Target, a bacterial S-adenosylmethionine decarboxylase: MSYGTELIIDLYKCDESKFTRESIKDWLDELCELIDMEQEDLHFWDYEDVPESEIPYDQPHLIGTSAVQFITTSDIVIHTLEILKEAYINIFTCKDLDSIKAVTFTKDWFGAGQYEYQTIFRGRKSKI

Starting antibody Fv: VH: QVQLQESGPGLVKPSETLSLTCTVSGFSVTSHSNHWVRQAPGKGLEWLGVILRRGTTYYNTPFTSRLTISVDTSKNQFSLKLSSVTAADTAVYYCARSEKEALLHWGQGTLVTVSS VL: EIVLTQSPDFQSVTPKEKVTITCRASQSVEKYLHWYQQKPDQSPKLLIKHASQLESGIPSRFSGSGSGTDFTLTINSLEAEDAATYYCQQSYGLLLTFGQGTKLEIK

The site was a largely helical, acidic surface, with D26, D29, E30 and E33 near a hydrophobic patch at L34 and F105, and D36, D96 and D98 in adjoining loops. Target residues have no prefix here, while H: and L: mark the antibody's heavy and light chains, each numbered sequentially. All structures and binding effects described were computed, and none is an experimental result. Each mutant was compared with its parent, the best design up to that point.

H:R53->T shortened a CDR-H2 arginine that hydrogen-bonded to the D29 backbone, lay against E33 and bonded to E30 through its own backbone. Predicted affinity decreased, and the parent was kept. The mutant could not be placed reliably on the target, which left the cause open.

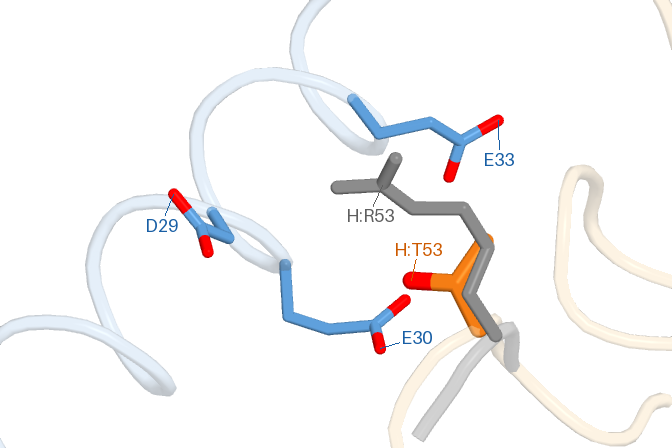
H:R53->T overlaid on the parent's pose, with the old side chain in gray, the new in orange, and target residues D29, E30 and E33 in blue. Dashes in these pictures mark polar contacts in a single prediction; only those that persist from model to model count as bonds in the text.

H:R53->L + L:L94->D changed the same arginine along with a CDR-L3 leucine that rested on K101, T104 and F105. The pair was predicted to destabilize the complex and was dropped. Its binding geometry was uncertain, but a carboxylate beside F105 would plausibly be costly to strip of water.

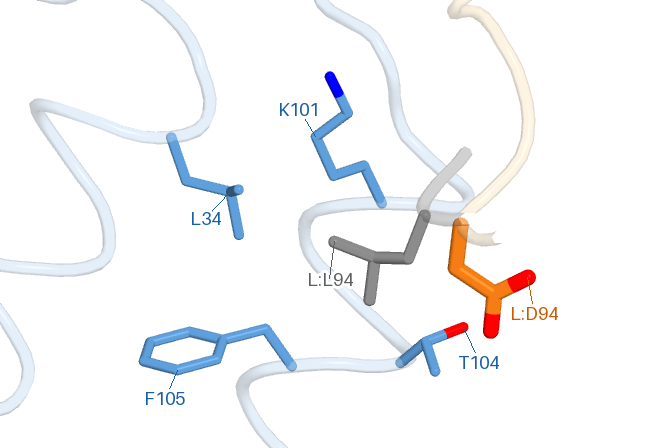
L:L94->D overlaid on the parent's pose, near L34, K101, T104 and F105.

L:Y92->K + L:G93->E put charges in CDR-L3, where the tyrosine contacted D98 and I100 and the glycine backbone bonded to D98. Predicted affinity fell, so the parent stayed. No dependable structure emerged. Loss of aromatic packing or repulsion between the glutamate and D98 may have been responsible.

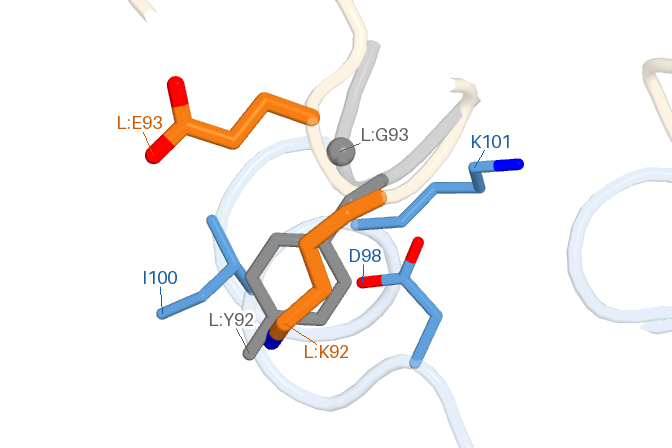
L:Y92->K + L:G93->E on the parent's pose, with D98, I100 and K101.

In CDR-L1, L:E30->F + L:Y32->K replaced a glutamate that grazed L97 and a tyrosine that lay on D98 and bonded to its backbone. This mutant was predicted to destabilize the complex and was set aside. Its contacts were unclear, though lysine may have been a poor substitute for the ring despite the acids nearby.

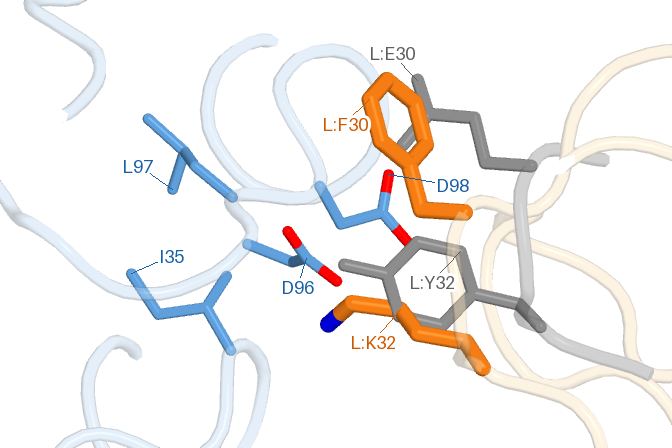
L:E30->F + L:Y32->K beside I35, D96, L97 and D98.

H:S33->G + H:L52->W altered a CDR-H1 serine hydrogen-bonded to E33 and a CDR-H2 leucine nestled against E30, L34 and F105. Predicted affinity decreased, and neither was retained. The model settled on no clear arrangement. Glycine lacks the bonding hydroxyl, and tryptophan may have been too large for the leucine's space.

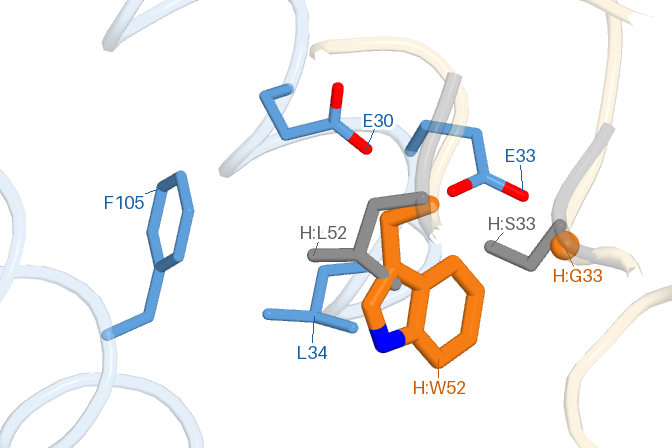
H:S33->G + H:L52->W on the parent's pose, with E30, E33, L34 and F105.

H:H32->K + H:R53->T changed a CDR-H1 histidine that only brushed E33, together with the arginine that contacted D29, E30 and E33. Predicted affinity increased greatly, and this mutant became the parent. Both new residues lay against E33, and H:T53 kept the backbone bond to E30. Further along, H:T56 and the H:G55 backbone gained hydrogen bonds to E30, and H:T56 met F105, suggesting that CDR-H2 had settled closer to the helix. Since H:R53->T alone had been unfavorable, the lysine apparently mattered in this setting.

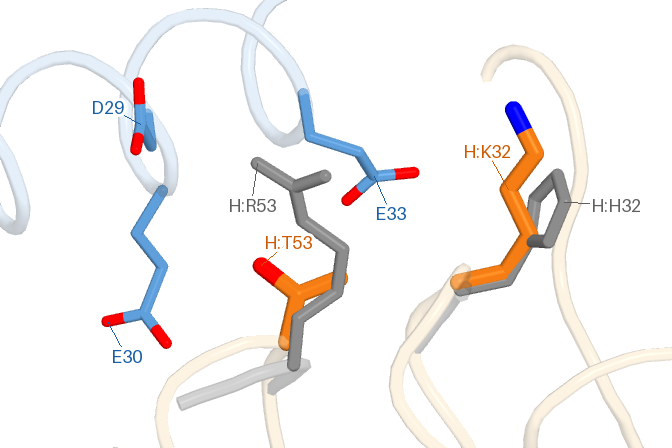
H:H32->K + H:R53->T beside D29, E30 and E33.

L:L94->D, now on its own, replaced the leucine lying against L34, K101, T104 and F105. It was predicted to destabilize the complex severely, and leucine stayed. Although no trustworthy pose was obtained, the result suggested that this mostly nonpolar patch needed a hydrophobic partner, and that K101 could not offset burying an acid.

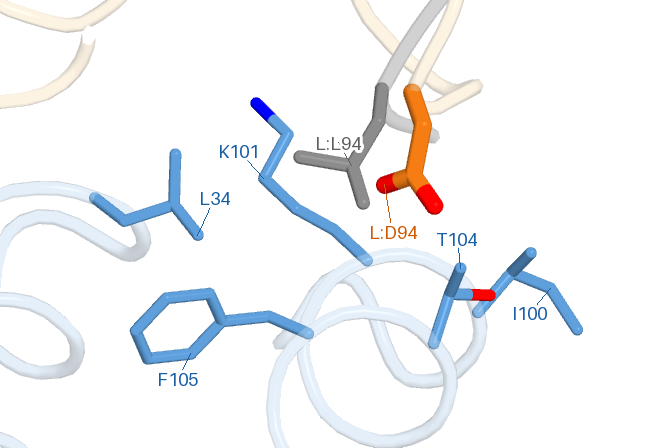
L:L94->D on the parent's pose, among L34, I100, K101, T104 and F105.

H:T53->S + L:Y32->H trimmed the threonine that contacted E30 and E33 and the tyrosine that held D98. Predicted affinity went down, leaving the parent in place. H:S53 and the H:S33 backbone formed hydrogen bonds to E33, and H:R54 reached D26. However, L:H32 scarcely met D98, L:G93 lost its bond there, and H:Y58 let go of D108. These losses probably outweighed the gains.

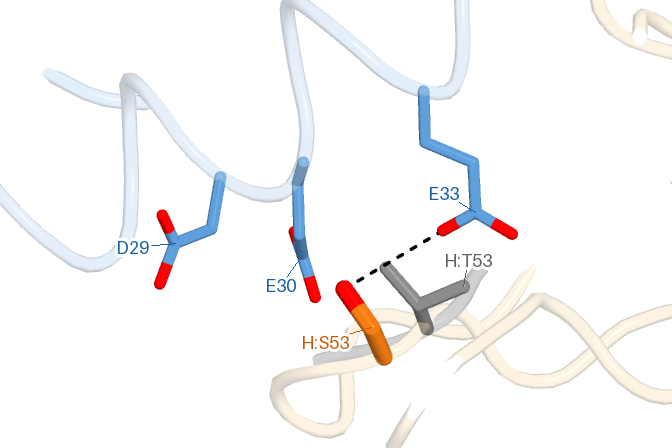
H:T53->S beside D29, E30 and E33.

H:T56->N exchanged the CDR-H2 threonine that bonded to E30 and touched F105. Predicted affinity decreased sharply, and the replacement was discarded. Asparagine only skimmed F105 and W109 and made no bond to E30. H:K32 gained a salt bridge with E33 and H:T53 a hydrogen bond to E30, but the bonds from H:G55 to E30 and H:S33 to E33 disappeared, as did H:Y58 packing on D108. The longer amide seemingly could not reproduce the hydroxyl's geometry.

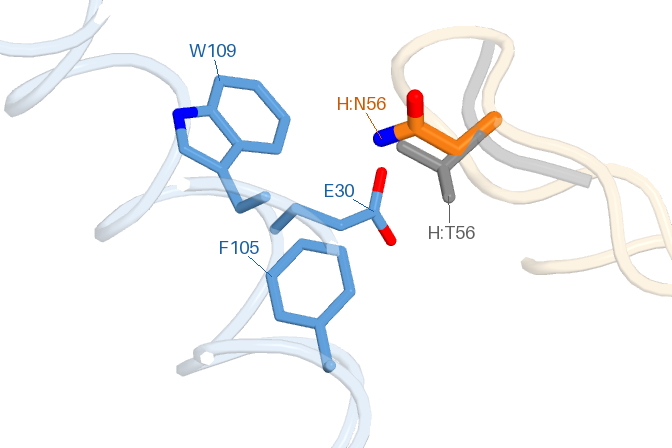
H:T56->N beside E30, F105 and W109.

H:T53->A + L:G93->D changed the threonine at E30 and E33 and the glycine whose backbone bonded to D98. Strong destabilization was predicted, so the parent stood. The new contacts could not be assigned. As with the earlier glutamate, an acid at L:93 may have repelled D98, though the alanine's share was unknown.

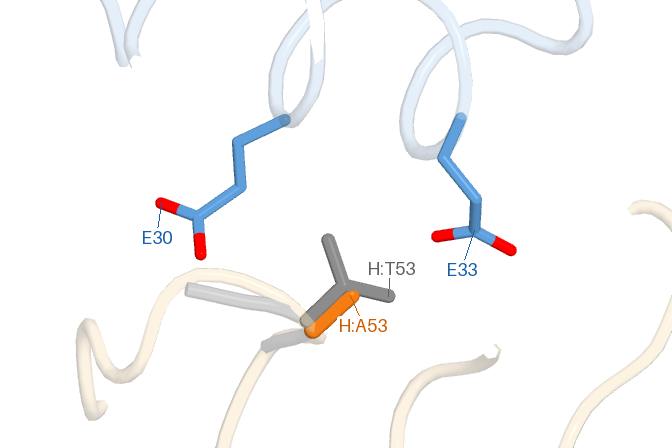
H:T53->A on the parent's pose, with E30 and E33.

H:R54->K kept the charge of a CDR-H2 residue that lay along D29 and E30, with a salt bridge to the former and a backbone bond to the latter. It was predicted to stabilize the complex and was carried forward. Lysine preserved those contacts and added packing and a salt bridge with D26, despite approaching the like-charged K25. Arginine had reached D26 in the starting design, so lysine may simply have suited the altered loop better.

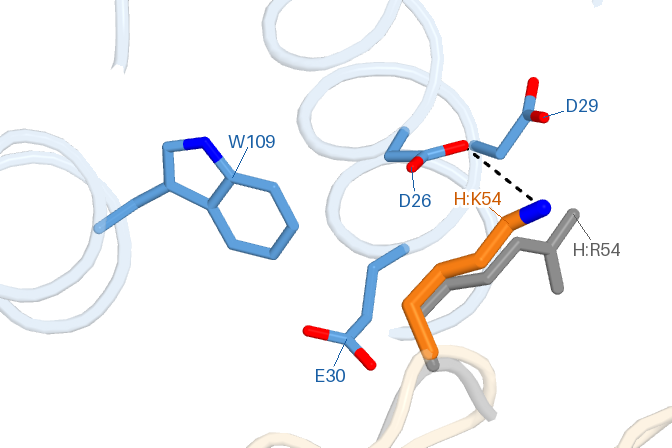
H:R54->K beside D26, D29, E30 and W109.

H:T53->N + H:G55->R replaced residues whose backbones bonded to E30, the threonine also leaning on E33. Predicted affinity decreased, and the pair was not kept. H:R55 retained its backbone bond, H:T56 added one to E30, and H:Y58 met F105, but H:N53 merely rested against E30. Losing the threonine's contacts may have been the greater cost, although neither replacement was tested alone.

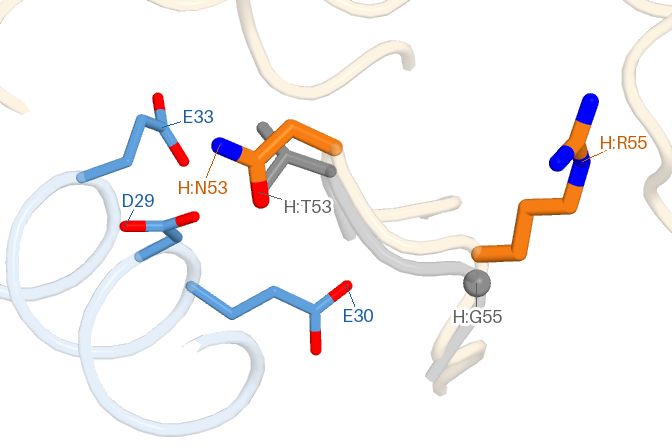
H:T53->N + H:G55->R beside D29, E30 and E33.

H:K54->H + L:E30->N changed the lysine bridging D26 and D29 and the glutamate at the fringe of L97. A large drop in predicted affinity left the parent unchanged. No reliable geometry was available, but histidine is mostly uncharged at neutral pH and probably could not sustain the salt bridges.

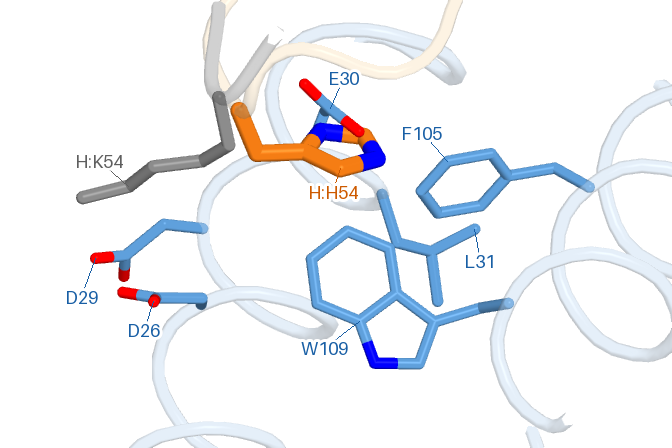
H:K54->H on the parent's pose, with D26, D29, E30, L31, F105 and W109.

H:K32->H + H:T56->S restored histidine where lysine lay against E33, and removed a methyl group from the threonine contacting E30 and F105. Predicted affinity increased, making this the new parent. H:H32 made only glancing contact with E33, while H:S56 kept the E30 hydrogen bond without the F105 packing. H:K54 was no longer close to K25, which may have eased repulsion. The contacts otherwise did little to explain the gain, and neither replacement could be credited separately.

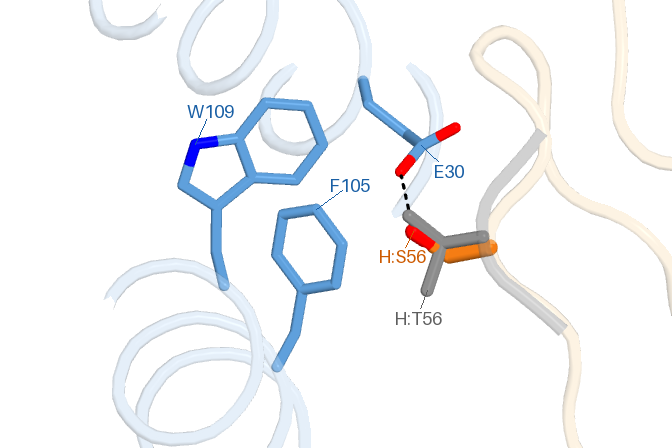
H:T56->S beside E30, F105 and W109.

H:L52->E + L:Y92->K substituted charged residues for the leucine on E30, L34 and F105 and the tyrosine on D98 and I100. The combination was predicted to destabilize the complex greatly and was rejected. Its placement was uncertain. Both replacements probably sacrificed nonpolar packing, and the glutamate would also have faced E30.

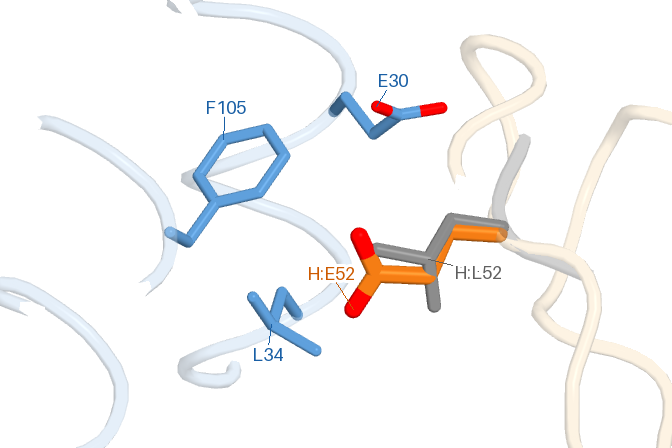
H:L52->E on the parent's pose, with E30, L34 and F105.

H:H32->F + H:S33->K enlarged the histidine that brushed E33 and the serine bonded to it. Predicted affinity fell steeply, and the parent was retained. With no credible pose to inspect, one possible reason was that lysine lacked room in the serine's place, however attractive its charge.

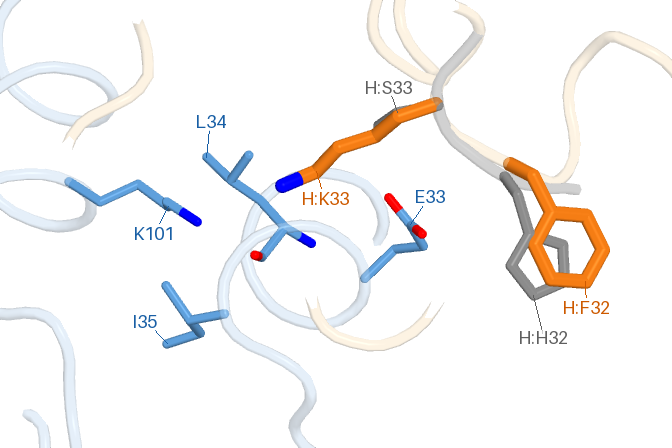
H:H32->F + H:S33->K on the parent's pose, with E33, L34, I35 and K101.

The best design overall carried H:R53->T + H:R54->K + H:T56->S, with H:H32 as at the start, and its predicted affinity was far above that of the starting Fv.

Its sequence: VH: QVQLQESGPGLVKPSETLSLTCTVSGFSVTSHSNHWVRQAPGKGLEWLGVILTKGSTYYNTPFTSRLTISVDTSKNQFSLKLSSVTAADTAVYYCARSEKEALLHWGQGTLVTVSS VL: EIVLTQSPDFQSVTPKEKVTITCRASQSVEKYLHWYQQKPDQSPKLLIKHASQLESGIPSRFSGSGSGTDFTLTINSLEAEDAATYYCQQSYGLLLTFGQGTKLEIK

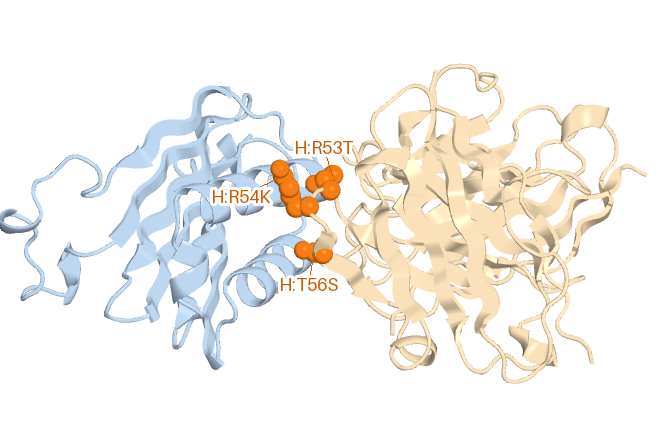
The whole final complex, with the target in pale blue, the binder in pale orange, and side chains that differ from the start as orange spheres.

The predictions favored a CDR-H2 fitted closely around E30, with backbone hydrogen bonds from H:53, H:54 and H:55 and a small hydroxyl side chain at H:56. They also favored a positive residue at H:54, preferably lysine, to pair with D26 and D29. Threonine at H:53 was favorable only alongside other replacements. The best design covered L34 and F105 with leucines at H:52 and L:94, and met D98 with tyrosines at L:32 and L:92 and the backbone of L:G93. Around these, H:S33 bonded to E33 and H:Y58 to D108, while H:K100, H:E101 and L:K31, which were never varied, formed salt bridges with D36, K101 and D96 respectively.

The clearest things to avoid, by predicted affinity, were aspartate at L:94 and asparagine at H:56. Paired replacements also argued, less directly, against bulk or charge at H:33 and H:52, acids at L:93, histidine at H:54 and loss of either light-chain contact tyrosine. Acidic as the site was, mutants that traded a fitted ring or hydroxyl for lysine all had lower predicted affinity.